The starting design is a 64-residue, three-helix minibinder set against a Crp/Fnr family transcriptional regulator from Photobacterium.

Target: MTSPLAQFLELHGADPATIEQALNLAEPLELPTRHILINQGEPATQAYFLLDGLCHACYLTADGEAITRDFYWEQELLIGFESLLTEEGSPYLLETLSACQILTLPIDLILRWREHSPELYMALTERQLLFREQKEQFMRLYSPARRYALFTDSLGELAGAISEPQLASFLGLTLSQLNSLKRHLSKTSS

Starting design: SRRRRRIKIFLLYMKVMMAKESGGGNKEPLKRKVKSIIDKAKANDDPLDPTEEAALKKMLEMLS

Folding the sequences together gives this model.
């Protein structure tokens, strides 16, 4: 039987014994939309493999705003590395944005991979590092207007699929900045 | 749902664009996600509309 989790782990260098252990420990969970998987400030005690659905990670500011860190969907293993590595509470909230089907894994399994399946652990951490660097470059090397333009040049009506606050947050803009950019581009698209 | 698929296509495109603009990164996970969306549309008999098709095609070209 070919599990999506088994396929994911194999792709990232897990040997058969490591895969079997993960499958034996995996527990299915069905969650409604807007269910919190990791609270900001609390330790991450589980990792989550998305079988179906959509999640986001975001930072909650003191003013109660949510700044999008990332979005996740099927075939992603969500690991709170920051909490795991620092032994402190998570710097972000992880939350479902749709009904989700998930496999949960105990976080101690990730620590076992670090010691006993280092190729797998390295693949997962390197993937995270590279994505974080790509996001860092996007946010630092591009002006707000340029970041928005890259989005609108290619996606048009697909942009309506997410809320404006989420889009603004993902692009590193305030909602006011996003609205201002939308008005300027709307005027020039005649 | 169609709305949910469009959200995924949008978010995937953002990740593909960031990977392209940074000049690096492992493109294979992104290619697999593009193909997964295409395969699910076929398996569920829920054909991609022209907008979705154009976006996915563009992503594959950017990742090639």
């Amino acid at each position: 039987m070919t599990s999506p989790l088994a396929q994911f782990l194999e792709l990232h260098g897990a040997d058969p014994a490591t895969i079997e252990q993960a499958l034996n420990l995996a527990e299915p969970l069905e969650l409604p939309t807007r269910h919190i998987l990791i609270n900001q400030g609390e330790p991450a005690t589980q990792a989550y493999f998305l079988l179906d659905g959509l999640c986001h990670a975001c930072y909650l500011t003191a003013d109660g705003e949510a700044i999008t860190r990332d979005f996740y969907w099927e075939q992603e293993l969500l690991i709170g590395f920051e909490s795991l590595l620092t032994e402190e509470g998570s710097p972000y909230l992880l939350e479902t944005l749709s009904a989700c089907q998930i496999l949960t894994l105990p976080i101690d399994l990730i620590l076992r991979w670090r010691e006993h399946s280092p190729e797998l652990y390295m693949a997962l951490t390197e993937r995270q590092l590279l994505f974080r660097e790509q996001k860092e470059q996007f946010m630092r090397l591009y002006s707000p207007a340029r970041r928005y333009a890259l989005f609108t040049d290619s996606l048009g009506e697909l942009a309506g699929a997410i809320s404006e606050p989420q889009l603004a947050s993902f692009l590193g803009l305030t909602l006011s900045q996003l609205n201002s950019l939308k008005r300027h581009l709307s005027k020039t698209s005649s | 749902s169609r709305r949910r698929r469009r959200i995924k296509i949008f978010l995937l495109y953002m990740k593909v664009m960031m990977a392209k603009e940074s000049g690096g990164g492992n493109k294979e996970p992104l290619k697999r996600k593009v193909k997964s969306i295409i395969d699910k549309a076929k398996a569920n008999d829920d054909p991609l509309d022209p907008t979705e098709e154009a976006a996915l095609k563009k992503m594959l070209e950017m990742l090639s």

The binder's first helix lies along target W73, F138, F151 and F170, while its second pairs lysines with target E74 and E76. All structures and outcomes here are computed predictions about the interface, not measurements. Each design is built on and compared with the best so far, called the template.

Binder Y13 hydrogen-bonds to target S154, S22 and G24 sit by target Q134, and P29 touches target R127. Is Y13I/S22E/G24Y/P29E worth synthesizing for tighter binding?

Result: No, it is predicted to bind worse. No reliable pose emerges, so contacts cannot show which swap is responsible.

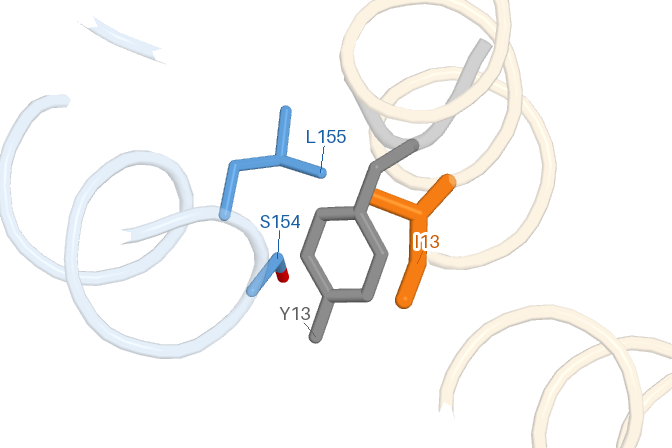
Y13I is shown beside target S154 and L155, with the old side chain gray, the new one orange and target residues blue. Only one of the repeated predictions is pictured each time, with dashes for its possible hydrogen bonds; a bond that most other predictions lack is treated as absent in the text.

Binder K8 pairs with target E74, F10 and M14 rest against target F151, and T51 hydrogen-bonds to target E157. Is the binder improved by K8Y/F10Y/M14Y/T51W?

Result: It appears not; predicted binding worsens. The placement is uncertain, though losing a salt bridge and pushing hydroxyls into a nonpolar patch could both be costly.

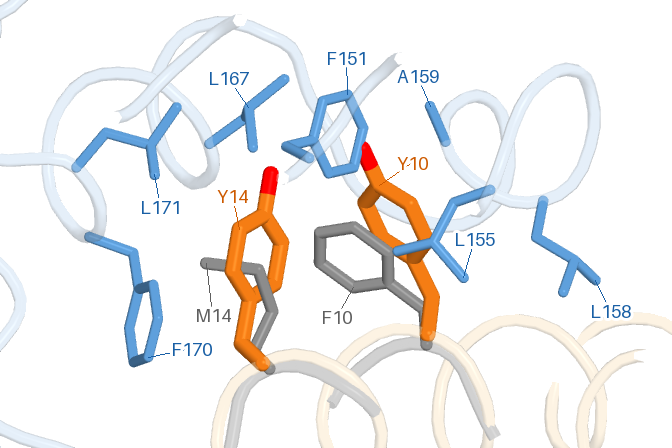
F10Y/M14Y is overlaid on the template's pose near target F151, L167 and F170.

Binder P29, in the second helix, contacts only target R127. Is binding lost with P29Y?

Result: No, a gain is predicted, and this becomes the template. The tyrosine reaches target H12 and F131 as well as R127, probably covering surface that proline cannot. The neighboring binder loop also gains hydrogen bonds.

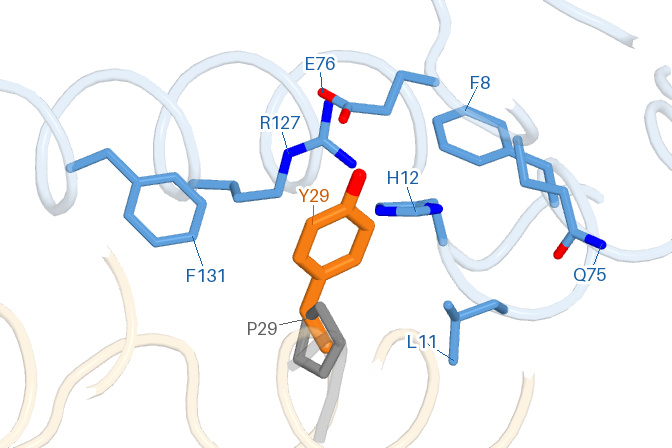
P29Y is shown among target H12, R127 and F131.

Binder L11 lies against target F71 and W73, and binder R32 against the target's own L11. Does L11F/R32F damage the interface?

Result: No, it is expected to benefit binding, and both swaps enter the template. Binder F11 adds target I162 and F170, while F32 meets target Q7, L11 and Q75. Broader packing may explain the gain, but this design cannot separate the two swaps.

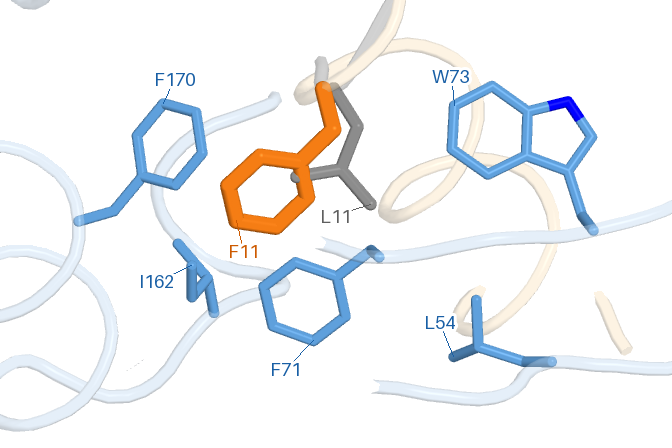
L11F is shown with target F71, W73, I162 and F170.

Binder K8 touches target W73 and forms a salt bridge with E74, while binder T51 contacts target E157 and L158. Does K8L/T51F lose affinity?

Result: Yes, predicted affinity falls. Binder L8 retains target W73 and F51 leans on target E157, but the salt bridge and the threonine's hydrogen bond are gone. Nonpolar groups probably suit these acidic neighbors poorly.

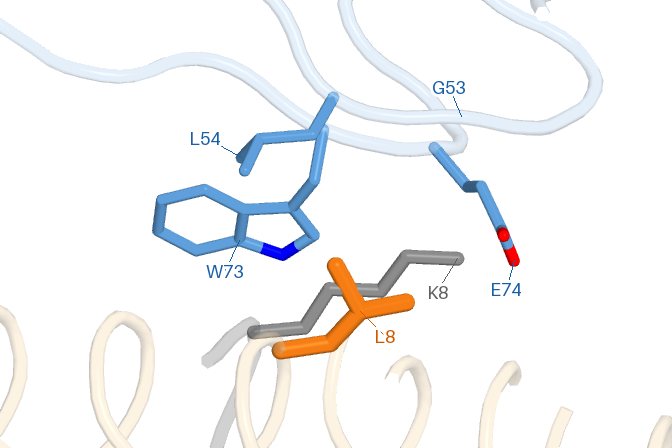
K8L is shown next to target W73 and E74.

Binder loop residue N26 hydrogen-bonds to the backbone of target R127 and nestles against R127, L130 and F131. Is binding gained or reduced with N26L?

Result: Reduced, in the prediction. Leucine keeps those neighbors but cannot make the hydrogen bond, and binder G24 loses its backbone bond to target Q134. The loop seems to rely on polar anchoring.

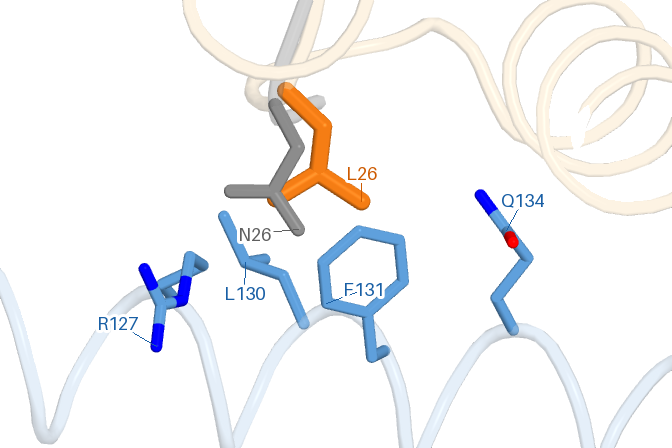
N26L is shown with target R127, L130 and F131.

Binder S22 touches target Q134, and binder K40 forms salt bridges with target D52 and E74. Is S22D/K40R worth making for tighter binding?

Result: No, weaker binding is expected. The arginine keeps both bridges and adds a hydrogen bond to the backbone of target L51, but binder positions 22 and 24 lose hold of target Q134. That loss may outweigh the new bond, although neither swap is tested alone.

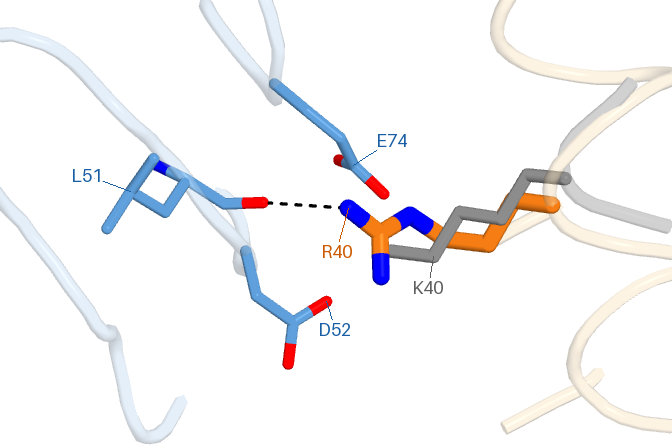
K40R is shown near target L51, D52 and E74.

Binder L12 rests on target W73. Does L12K improve the binder?

Result: It appears not; predicted binding is far worse, with no dependable pose. A plausible reason is that lysine brings a charge where leucine provided nonpolar cover for the tryptophan ring.

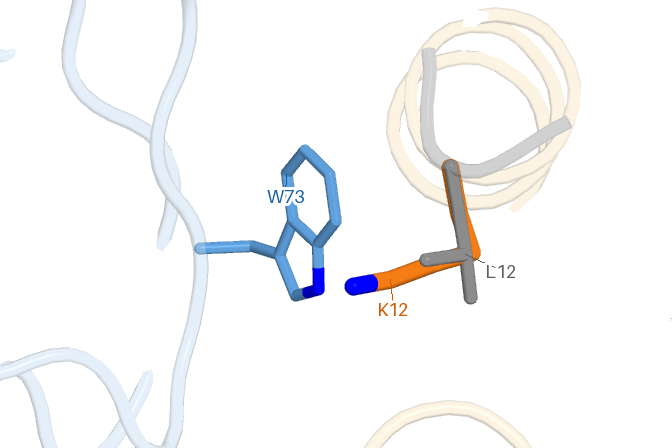
L12K is shown beside target W73.

Binder M18 contacts target K135, F138 and F170; binder E21 and N26 hydrogen-bond to target Y142 and R127, respectively; and binder S36 grazes target Q75. Is binding lost with M18F/E21A/N26L/S36N?

Result: Yes, modelled binding declines. Binder F18 meets target Q134 and F138, and N36 meets target Q75, but both of those hydrogen bonds disappear. N26L, unfavorable alone, probably contributes.

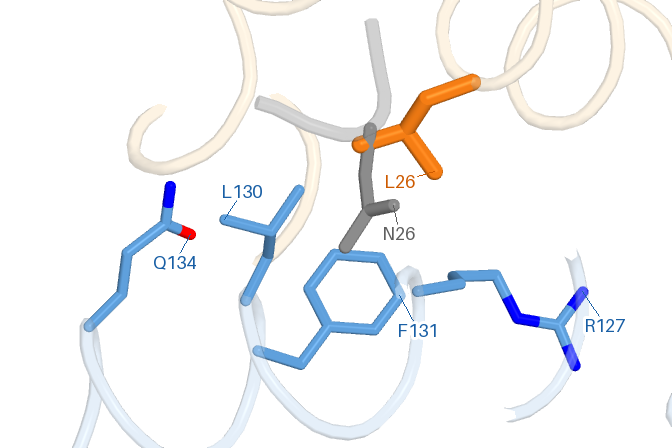
N26L is shown amid target R127, F131 and Q134.

Binder K15 forms a salt bridge with target D70, while K33 forms one with target E76 and lies along W73 and Q75. Would K15M/K33R harm the interface?

Result: Yes, binding is predicted to suffer. The methionine trades its bridge for contact with target W73 and F131. The arginine keeps its bridge but leaves target Q75, and binder Y29 loses a hydrogen bond to target E76. Either swap could be responsible.

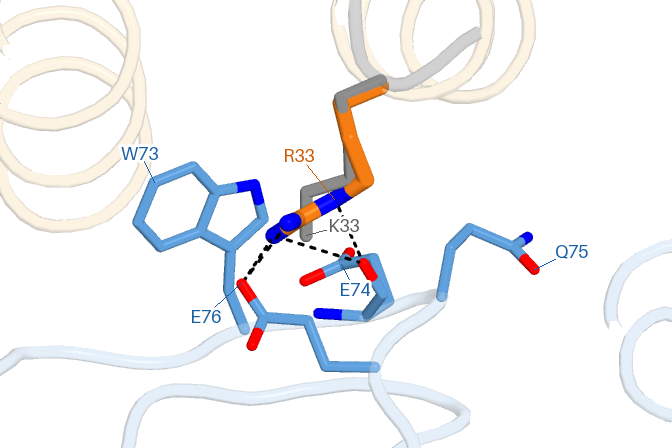
K33R is shown with target W73, E74, Q75 and E76.

Binder K15 has target D70 as its only steady partner. Does K15N cost affinity?

Result: No, predicted affinity is about the same, and the template stays. Asparagine gives up the salt bridge and touches target F131, suggesting that this charge pair is dispensable.

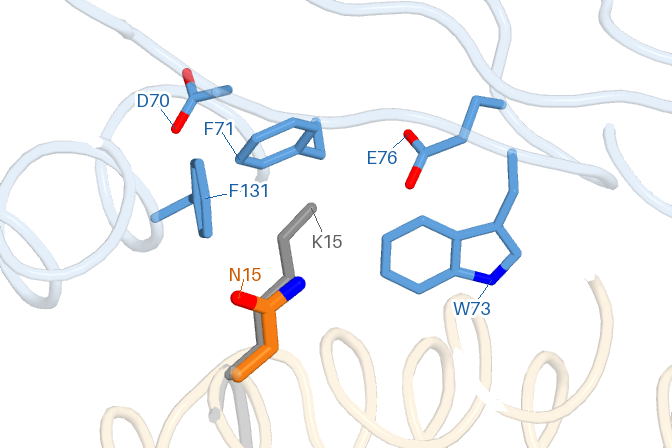
K15N is shown near target D70, W73 and F131.

Binder E21 leans on target Y142 and hydrogen-bonds to it. Is binding gained or reduced with E21R?

Result: Neither; computed binding is essentially unchanged, so the template keeps E21. Arginine leaves target Y142, touches L150 and approaches the like charge of R146. These contacts do not readily explain the tolerance.

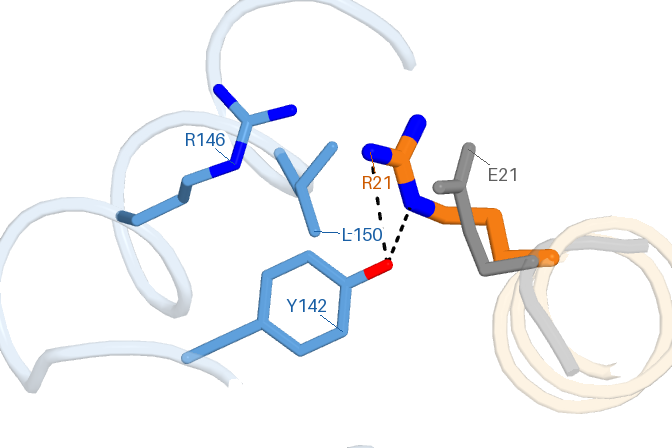
E21R is shown with target Y142, R146 and L150.

Binder F11 contacts target F71, W73, I162 and F170. Is F11L, which restores the starting residue, worth synthesizing for tighter binding?

Result: Yes, likely so: predicted binding improves, and this becomes the template. Leucine keeps only target F71 and W73, so contacts alone do not explain the gain; perhaps it fits with less strain. The earlier benefit of L11F/R32F can now be credited to R32F.

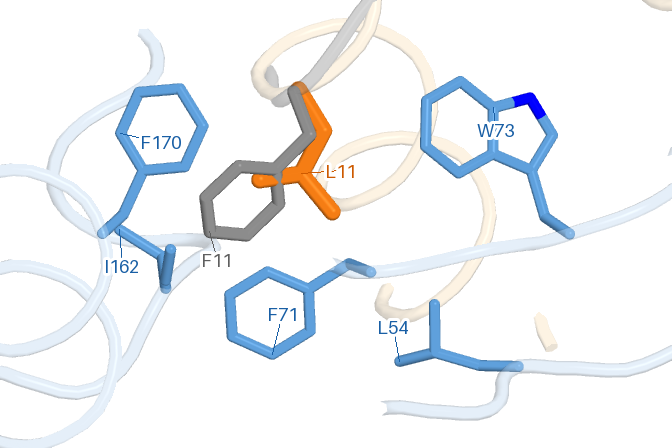
F11L is shown among target F71, W73, I162 and F170.

Binder K8 lies across target W73 and pairs with E74, while binder L30 touches target F131. Is the binder improved by K8E/L30I?

Result: It appears not; predicted binding worsens sharply. The glutamate still touches target W73 but puts a negative charge beside E74, and the isoleucine has no lasting target contact. Repulsion is a likely cause, though the swaps are not separated.

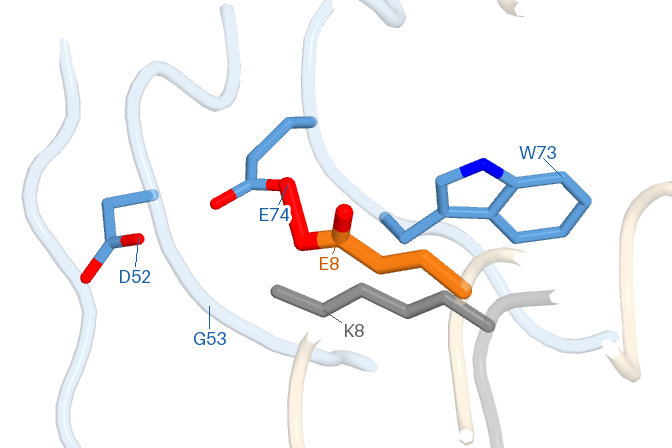
K8E is shown near target D52, W73 and E74.

Binder I7 touches target A161, and F10 sits among target F151, L155, I162 and L167. Binder K15 contacts target D70 and W73, and A19 just brushes target Q134. Is binding lost with I7L/F10A/K15Q/A19N?

Result: No, predicted binding strengthens, and all four swaps are kept. Binder L7 spreads over target F151, L158, A161 and I162, while A10 retains only F151. Binder Q15 rests on target W73 and F131, and N19 hydrogen-bonds to target Q134. The small alanine may make room for the leucine, but no single swap can claim the gain.

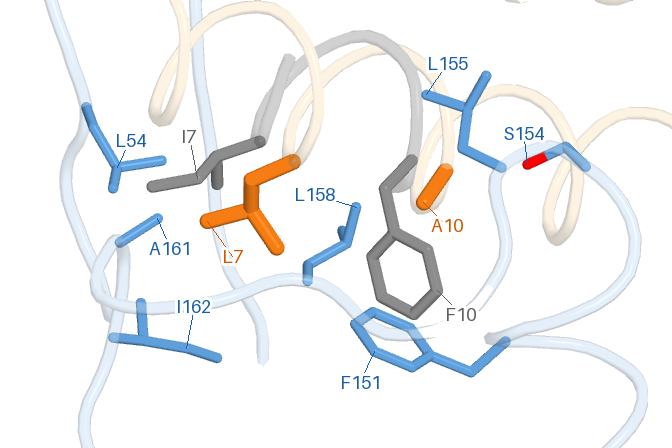
I7L/F10A is shown with target F151, L155, L158, A161 and I162.

The best design overall carries I7L/F10A/K15Q/A19N/P29Y/R32F. Its interface is confidently modelled, and it is predicted to bind far better than the start.

Final design: SRRRRRLKIALLYMQVMMNKESGGGNKEYLKFKVKSIIDKAKANDDPLDPTEEAALKKMLEMLS

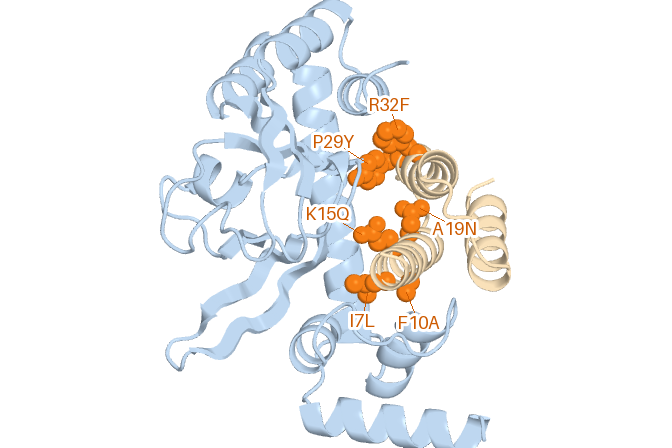
The final complex is shown with the target pale blue, the binder pale orange and side chains that differ from the start as orange spheres.

Against this target, the predictions most clearly favor aromatic side chains on the binder's second helix: tyrosine at 29, by target F8, H12 and R127, and phenylalanine at 32, by target Q7, F8, L11 and Q75. They also favor a nonpolar face on the first helix, with binder L7, L11, L12, M14 and M18 covering the region around target W73, F138, F151 and F170. Bulk is not always useful there: leucine beats phenylalanine at 11, and alanine suffices at 10 alongside its companion swaps.

Around that core, the favored designs keep binder lysines 8, 33 and 40 facing the acidic patch of target D52, E74 and E76, asparagine at binder position 26, and small neutral polar residues at 19 and 22 beside target Q134. Binder positions 15 and 21 tolerate some change. The predictions argue against lysine at 12, leucine at 26 and, on the evidence of combined swaps only, removing the positive charge at 8 or placing an acid at 22.